The target was the POTRA domain of outer membrane protein assembly factor BamA from Haemophilus influenzae.

Target sequence: AKLASLTFKGNESVSSSTLQEQMELQPDSWWKLWGNKFEGAQFEKDLQSIRDYYLNNGYAKAQITKTDVQLNDEKTKVNVTIDVNEG

Starting antibody Fv, numbered sequentially along each chain: VH: EVQLVQSGAEVKKPGSSVKVSCKASGGNFRRTPFSWVRQAPGQGLEWMGVINPAYGITNYAQKFQGRVTITADESTSTAYMELSSLRSEDTAVYYCARHMFTKDGKQTIGYWGQGTLVTVSS VL: NFMLTQPHSVSESPGKTVTISCTRSSGSDDDYEFQWYQQRPGSAPTTVIYDNTERPSGVPDRFSGSIDSSSNSASLTISGLKTEDEADYYCQSDDKDNSVLVFGGGTKLTVL

This is the structural model for those sequences.
Amino acid sequence: AKLASLTFKGNESVSSSTLQEQMELQPDSWWKLWGNKFEGAQFEKDLQSIRDYYLNNGYAKAQITKTDVQLNDEKTKVNVTIDVNEG
Amino acid sequence: EVQLVQSGAEVKKPGSSVKVSCKASGGNFRRTPFSWVRQAPGQGLEWMGVINPAYGITNYAQKFQGRVTITADESTSTAYMELSSLRSEDTAVYYCARHMFTKDGKQTIGYWGQGTLVTVSS
Amino acid sequence: NFMLTQPHSVSESPGKTVTISCTRSSGSDDDYEFQWYQQRPGSAPTTVIYDNTERPSGVPDRFSGSIDSSSNSASLTISGLKTEDEADYYCQSDDKDNSVLVFGGGTKLTVL
């Protein structure tokens, strides 16, 4: 399935653009500039990259509090929401 | 903070090539595409093409296809644009532009370099 | 390919509000987003609006963007005009069918 969207919630200090930059997984691109297949193993690595970013930038108590991975009816697209608490 | 610093002005003869560099700092070089945009004297902005530095995948405006080569070197955080078979109408300021992620993680131009004047004259 | 049409120039007094229009020649697909760039004389462009309405960090909230899908257009509105706002303004949208970025011709804003 392709990653169709990626939404962050709770990131009040760190922008969604900055968090997206920590991830290999990226939403579908009309430019075909990079792969966008959703892979659970890569997603877990990407979540760790986000945790590392917060730790390395002074947010020692930051947590990812929820991940929501929703597949469309045809099972061809995934919409992802990542909730964080920055501490 | 994202910063883009381009190489200095160049004077070239018709028929030659020019390669402009764009050193990036801040952000994640590998994850953000770079566009090149030029501006002839007194004229508007003209998009030339884009690169994804992670994989070297490019897309060029049809006008420049066959003459432009856009590359990226992750080890030096530098994007490059090379334009060959230069003509006098290629005299312009050449900008590198770094994309940023937008809503839903898609991308658009967010940051601009200072520009590089390339003058093509005999 | 579509074109983006802007007025060649607009002018307004300090403290007032100006709106710069940008009309797309074809298409009504909501997937097309508009960006706005400011270019002061002798300087590189800077992004002042992206994704129709969003401001990058550091852009004052007196800059706002809007779209009107019925007229296939976007607008940049600058309130509380300052002399430092005197610049060229470019709209831009993606032509996804042809995989290119399209710029408008630019609008010269004069603050008198």

All structures and binding effects described here were computed, not measured.

The first mutant changed F to Y at position 101 of VH, in CDR-H3, and was predicted to bind about as well as the starting design. Neither could be placed reliably on the target, so the added hydroxyl had no identifiable partner. The starting design remained the current lead.

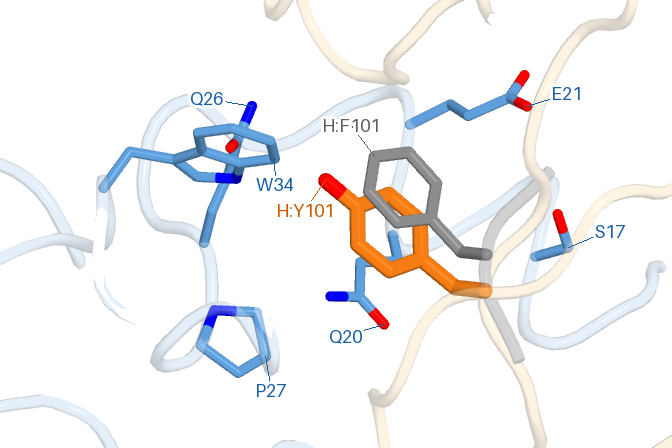
F to Y at VH position 101, with the old side chain gray, the new one orange and target residues, including S17, Q20 and W34, blue. The close-ups each come from a single predicted structure, whose polar contacts are dashed; the description keeps to bonds found in a majority of the models.

Combining I to K at position 57 of VH (CDR-H2) with F to R at VH position 101 was predicted to impair binding. Two hydrophobic side chains became positively charged, but no dependable pose was available to explain the loss.

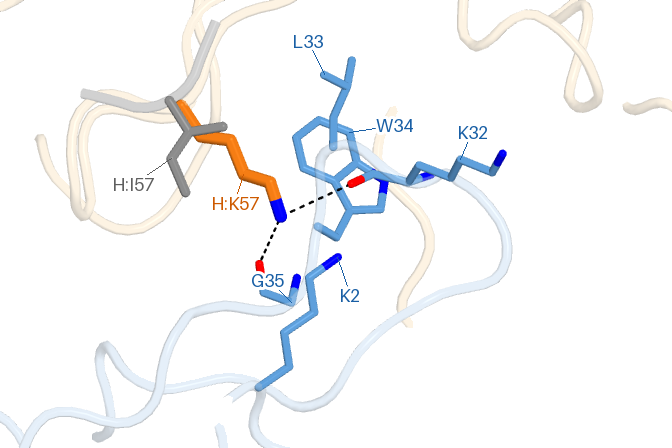
I to K at VH position 57 near target K32, L33 and W34, with the old binder overlaid on the new pose.

In CDR-L3, K to Y at position 96 of VL was predicted to be tolerated. Trading a charge for an aromatic ring left the binding mode unresolved.

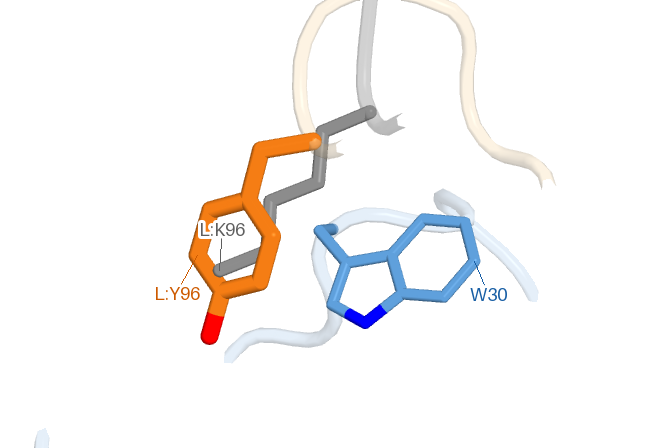
K to Y at VL position 96, with target W30.

With R to Q at position 31 of VH (CDR-H1) and K to W at position 96 of VL, the modelled interaction got weaker. Each mutation removed a positive charge, and their effects could not be separated.

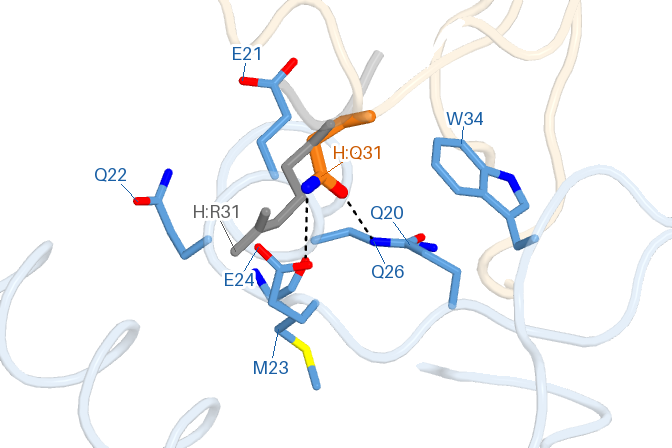
R to Q at VH position 31, with target E21, M23 and E24.

H to L at position 99 of VH (CDR-H3), paired with K to F at position 96 of VL, was predicted to be damaging. Extra hydrophobic surface on both loops produced no defined interface.

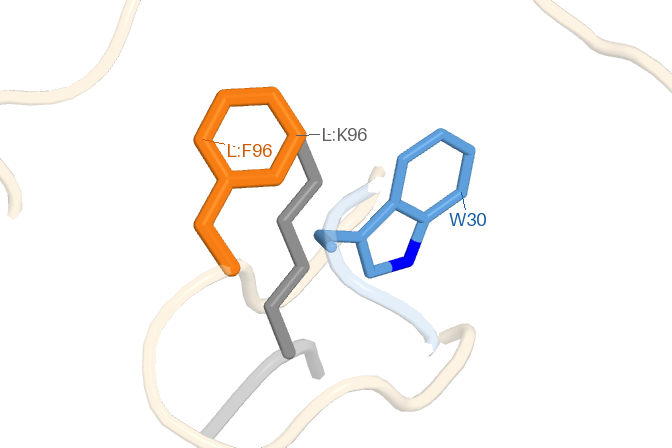
K to F at VL position 96, with target W30.

A VL mutant carrying D to L at position 95 and K to E at position 96 was predicted to bind worse. CDR-L3 lost one charge and had its neighbour reversed, while the pose stayed uncertain.

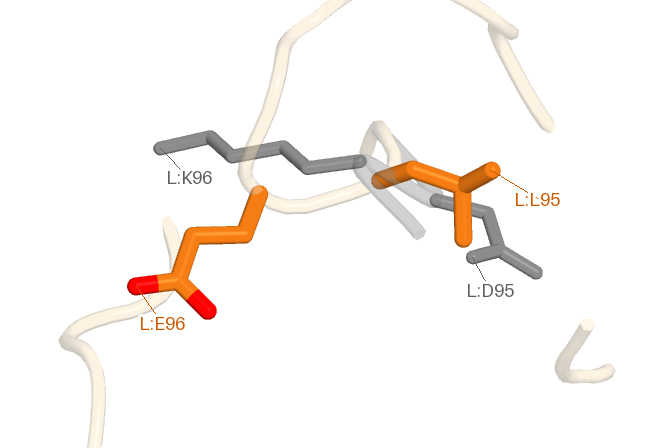
D to L at VL position 95 and K to E at VL position 96, with the old binder overlaid on the new pose and no target residue nearby.

On its own, F to P at position 101 of VH was predicted to impair binding. Proline removed the aromatic ring and restricted the CDR-H3 backbone, and either change may have mattered.

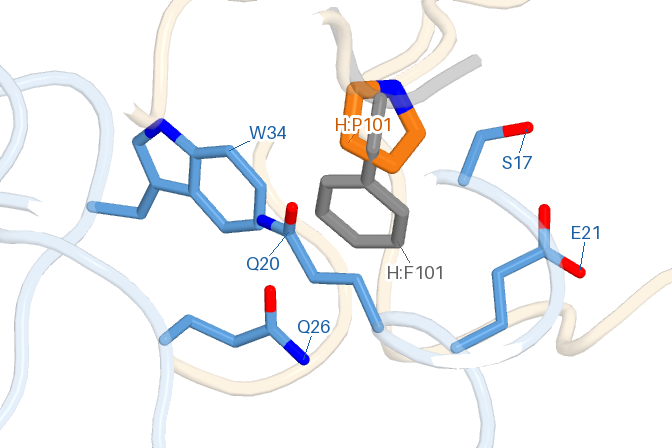
F to P at VH position 101, with target S17, Q20 and W34.

In VH, N to M at position 52 (CDR-H2) with F to H at position 101 left predicted binding essentially unchanged. Histidine, like tyrosine, kept a flat ring at 101, a possible reason for the tolerance, although no contacts could be assigned.

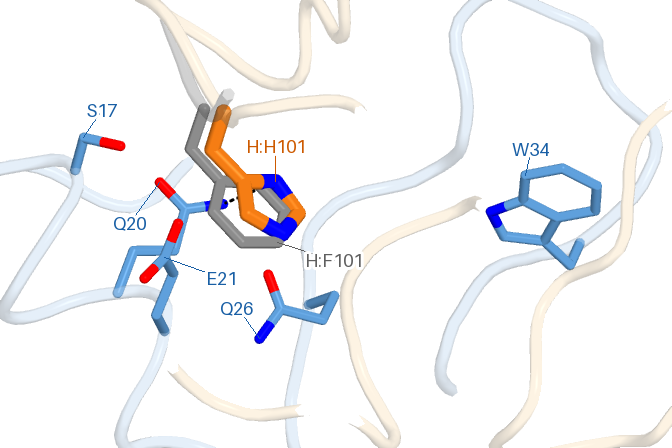
F to H at VH position 101, with target S17, Q20 and Q26.

D to M at position 94 of VL, in CDR-L3, was predicted to be neutral. Replacing the acid with a flexible nonpolar chain did not settle the pose.

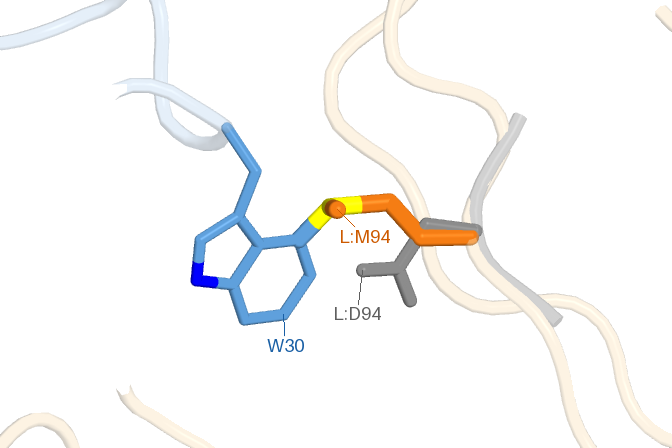
D to M at VL position 94 near target W30, with the old binder overlaid on the new pose.

After N to F at position 52 of VH and K to L at position 96 of VL, the modelled interaction got weaker. Both sites became hydrophobic, but no reliable contacts showed which was responsible.

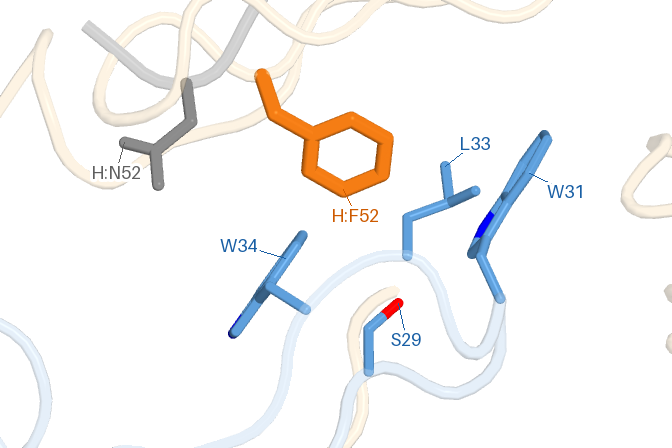
N to F at VH position 52, with target W31, L33 and W34.

Two mutations in VH CDR-H1, R to E at position 31 and P to M at position 33, were together predicted to be damaging. Charge reversal or added bulk could have been the cause. The starting design was still the current lead.

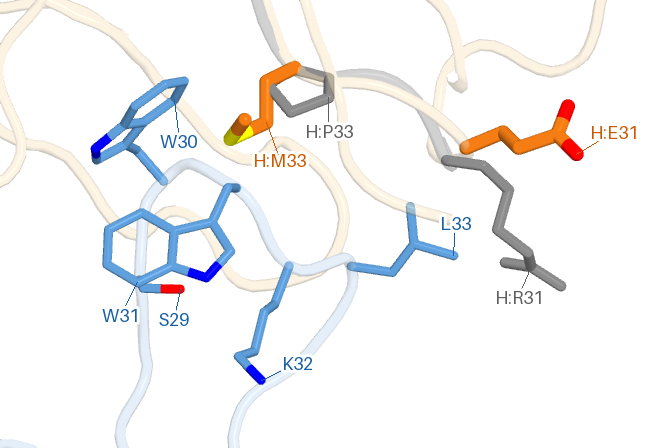
R to E at VH position 31 and P to M at VH position 33 near target S29 to L33, with the old binder overlaid on the new pose.

P to A at position 33 of VH was predicted to improve binding, and this mutant became the current lead. A well-defined pose emerged, with VH A33 resting against target W34. Alanine is small and lacks proline's backbone constraint, so it probably let CDR-H1 settle around the large indole ring.

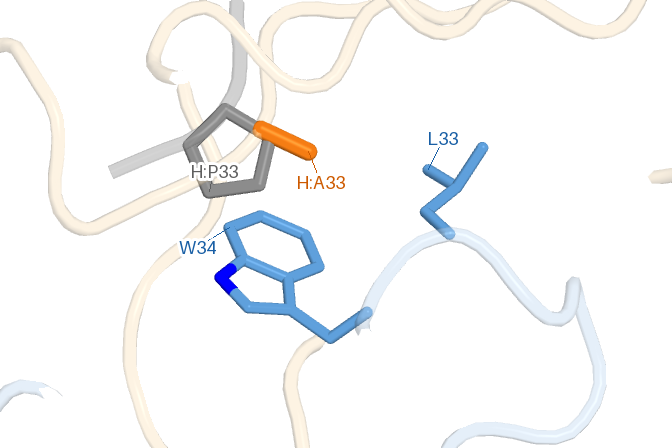
P to A at VH position 33, with target L33 and W34.

On that background, A to L at position 33 and Q to V at position 107 (CDR-H3), both in VH, were predicted to impair binding. Both original residues had touched target W34, and VH Q107 had also hydrogen-bonded to target Q26. The mutant no longer docked reliably. Leucine may have crowded the tryptophan, while valine lacked the amide for that hydrogen bond.

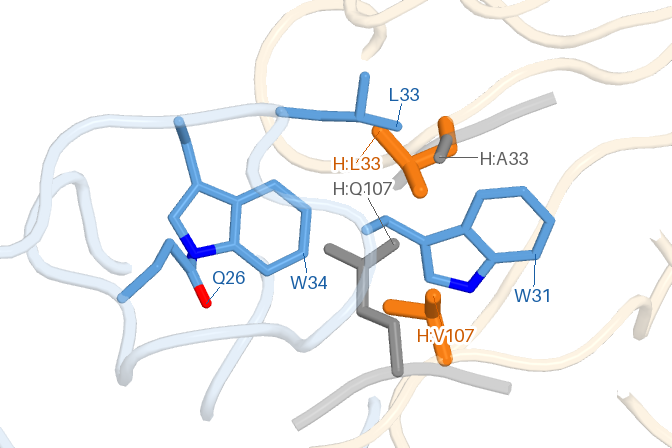
A to L at VH position 33 and Q to V at VH position 107, with target Q26, W31, L33 and W34.

The VH mutant with T to S at position 32 (CDR-H1) and N to F at position 52 was predicted to bind worse. VH T32 had only grazed target W34, whereas VH N52 had lain against it and hydrogen-bonded to the backbone of target L33. The defined pose disappeared, perhaps because a rigid phenyl ring did not fit there.

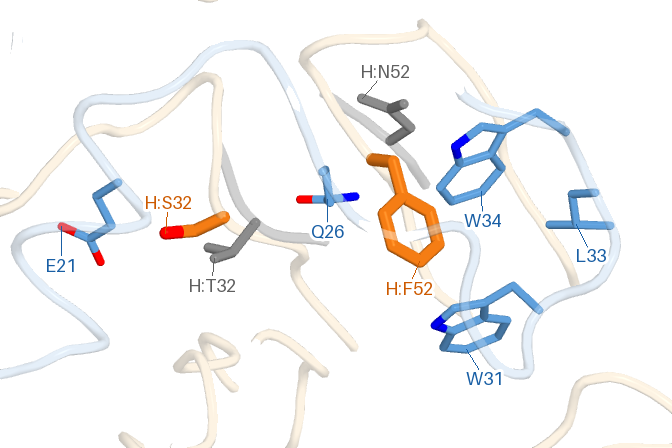
T to S at VH position 32 and N to F at VH position 52, with target E21, L33 and W34.

At the same VH sites, T to M at position 32 and N to L at position 52 were predicted to be tolerated, leaving the current lead in place. VH M32 reached target E21, and VH L52 met target K32 instead of L33 and W34. VH I57 gained contact with target K32 and W34, and VH N59 with target W31, while VH Y55 lost its hydrogen bond to target E24. New packing apparently offset the lost polar contacts. Tolerated pairs with leucine or methionine at VH position 52 suggested that flexible chains fitted better than phenylalanine.

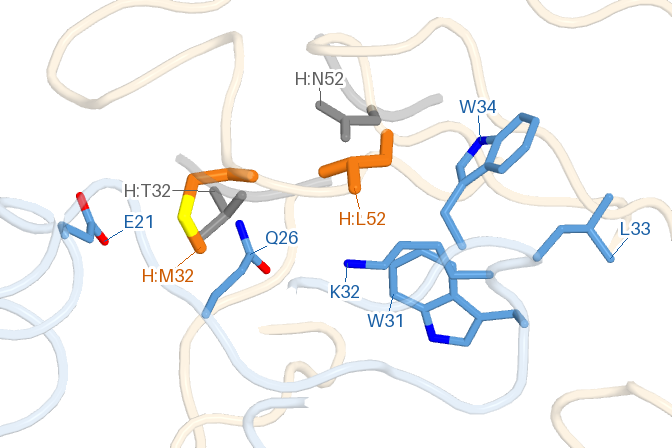
T to M at VH position 32 and N to L at VH position 52, with target E21, K32, L33 and W34.

With D to V at position 104 and Q to V at position 107, both in VH CDR-H3, the modelled interaction got weaker. VH D104 had formed a backbone-to-backbone hydrogen bond with target L6, but V104 held no stable contact. VH V107 touched target W31 and W34 without bonding to Q26. The pose shifted, and VH R31 lost hydrogen bonds to target E21 and Q26. A new salt bridge from VH R98 to target E21 and a hydrogen bond from the VH F101 backbone to target S17 evidently did not compensate.

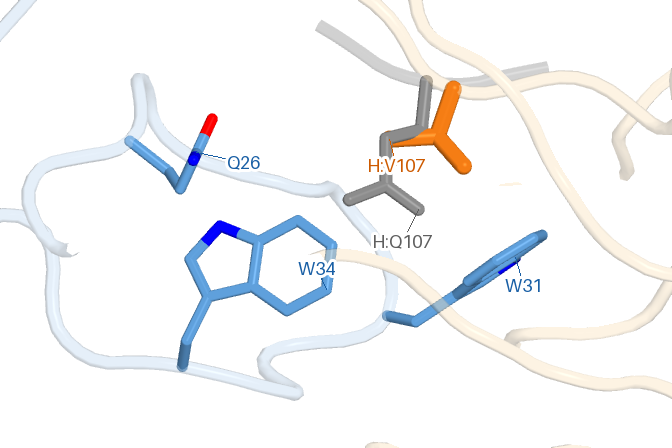
Q to V at VH position 107, with target Q26, W31 and W34.

I to K at position 57 of VH with D to Y at position 94 of VL was predicted to be slightly advantageous, and both were carried forward. VH K57 kept isoleucine's contact with target L33 and added a hydrogen bond to the target K32 backbone, as suits a long aliphatic chain ending in an amine. VL Y94 gave up aspartate's hydrogen bond to target W30 but still lay against W30 and W31, now offering an aromatic surface. VH N52 also gained packing against target L33. The small gain could not be assigned to either mutation.

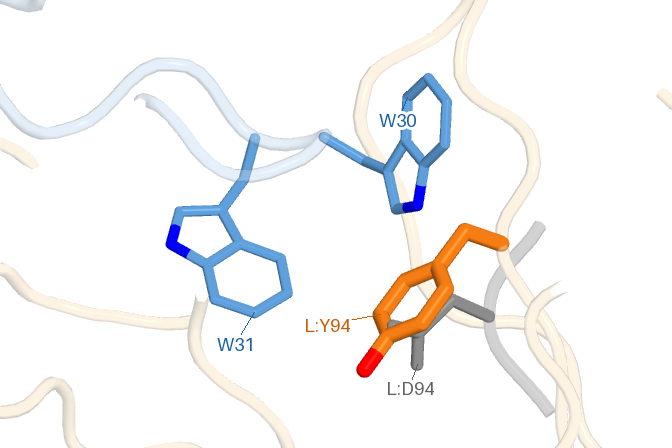
D to Y at VL position 94, with target W30 and W31.

The mutant adding N to K at position 28 of VH (CDR-H1) and L to P at position 101 of VL (CDR-L3) was predicted to bind far better and became the current lead. VH K28 retained the packing and its own backbone's hydrogen bond to target E21, and exchanged asparagine's bond to the E21 backbone for one to target Q22. VL P101 sat against target W30, whereas leucine had touched W31.

Elsewhere, hydrogen bonds formed from the backbones of VH G105 and Q107 to target Q20 and W31, respectively, and from VL S99 to target K32. VH P53 lost contact with target W34, as did VH F101 with target Q26. Lysine's reach and a stiffer CDR-L3 may both have helped, but neither mutation was tested alone.

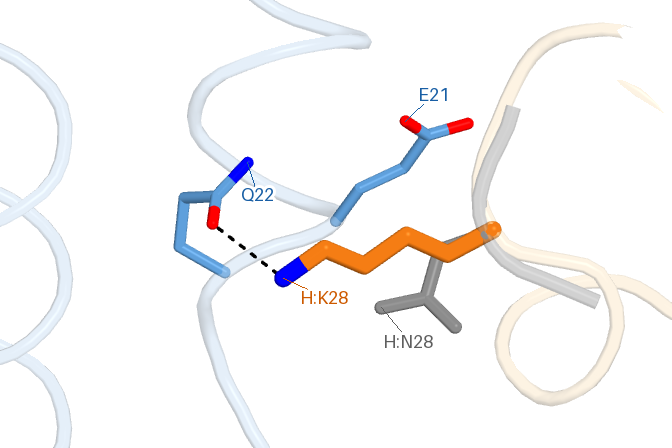
N to K at VH position 28, with target E21 and Q22.

Repeated on this background, F to P at position 101 of VH was predicted to be damaging. Phenylalanine had covered target S17 and Q20, while proline reached only S17. VH R31 and Q107 lost their hydrogen bonds to target Q26, and VH A33 parted from target W34. New packing by VH D104, K106 and I109 against target S5, D28 and W31, respectively, did not make up the difference, suggesting that proline distorted the loop.

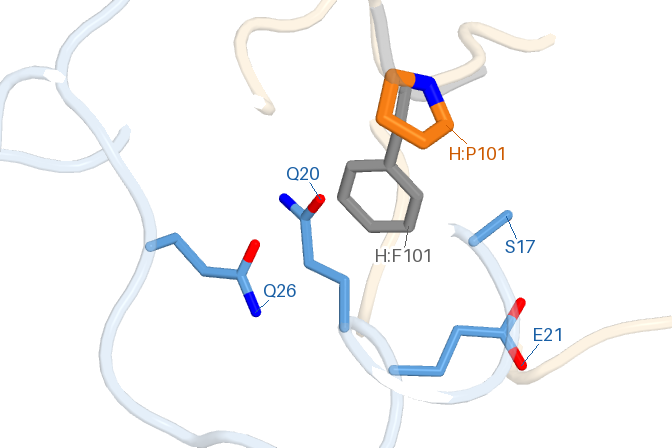
F to P at VH position 101, with target S17, Q20, E21 and Q26.

The best design overall carried K28, A33 and K57 in VH and Y94 and P101 in VL. It had a well-defined modelled interface and was predicted to bind far better than the starting design.

Final sequence: VH: EVQLVQSGAEVKKPGSSVKVSCKASGGKFRRTAFSWVRQAPGQGLEWMGVINPAYGKTNYAQKFQGRVTITADESTSTAYMELSSLRSEDTAVYYCARHMFTKDGKQTIGYWGQGTLVTVSS VL: NFMLTQPHSVSESPGKTVTISCTRSSGSDDDYEFQWYQQRPGSAPTTVIYDNTERPSGVPDRFSGSIDSSSNSASLTISGLKTEDEADYYCQSYDKDNSVPVFGGGTKLTVL

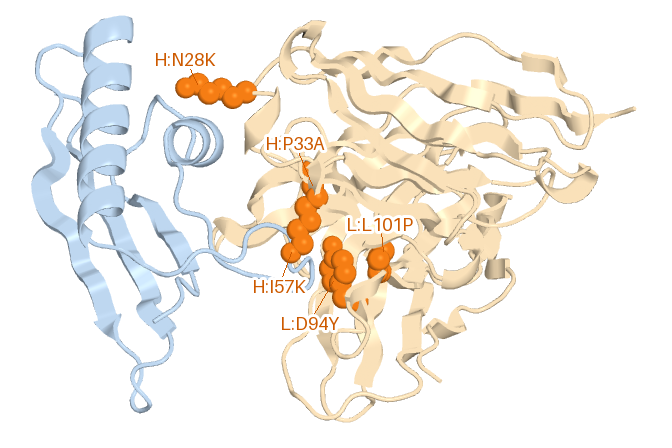
The final complex, with the target pale blue, the binder pale orange and side chains that differ from the start as orange spheres.

The predictions favored a binder that enclosed the largely hydrophobic target stretch from W30 to W34. A small residue at VH position 33, beside target W34, was the only gain traced to a single mutation. VH V50 and H99 covered target W31, and the rings of VL Y94 and P101 met target W30. Side chains able both to pack and to hydrogen-bond, namely VH N52, K57 and Q107 and VL S99, completed this patch.

The polar target stretch from S17 to Q26 suited hydrogen-bond donors and positive charge: VH K28 at target E21 and Q22, VH R30 and R31 in salt bridges with target E24, and VH Y55 bonded to the same acid. A flat ring was preferred at VH position 101, and the VH D104 backbone paired with target L6. The predictions argued most directly against proline at VH position 101. On the less certain evidence of paired mutations, they also disfavored bulk at VH position 33, phenylalanine at VH position 52, loss of VH R31, and valine at VH positions 104 and 107.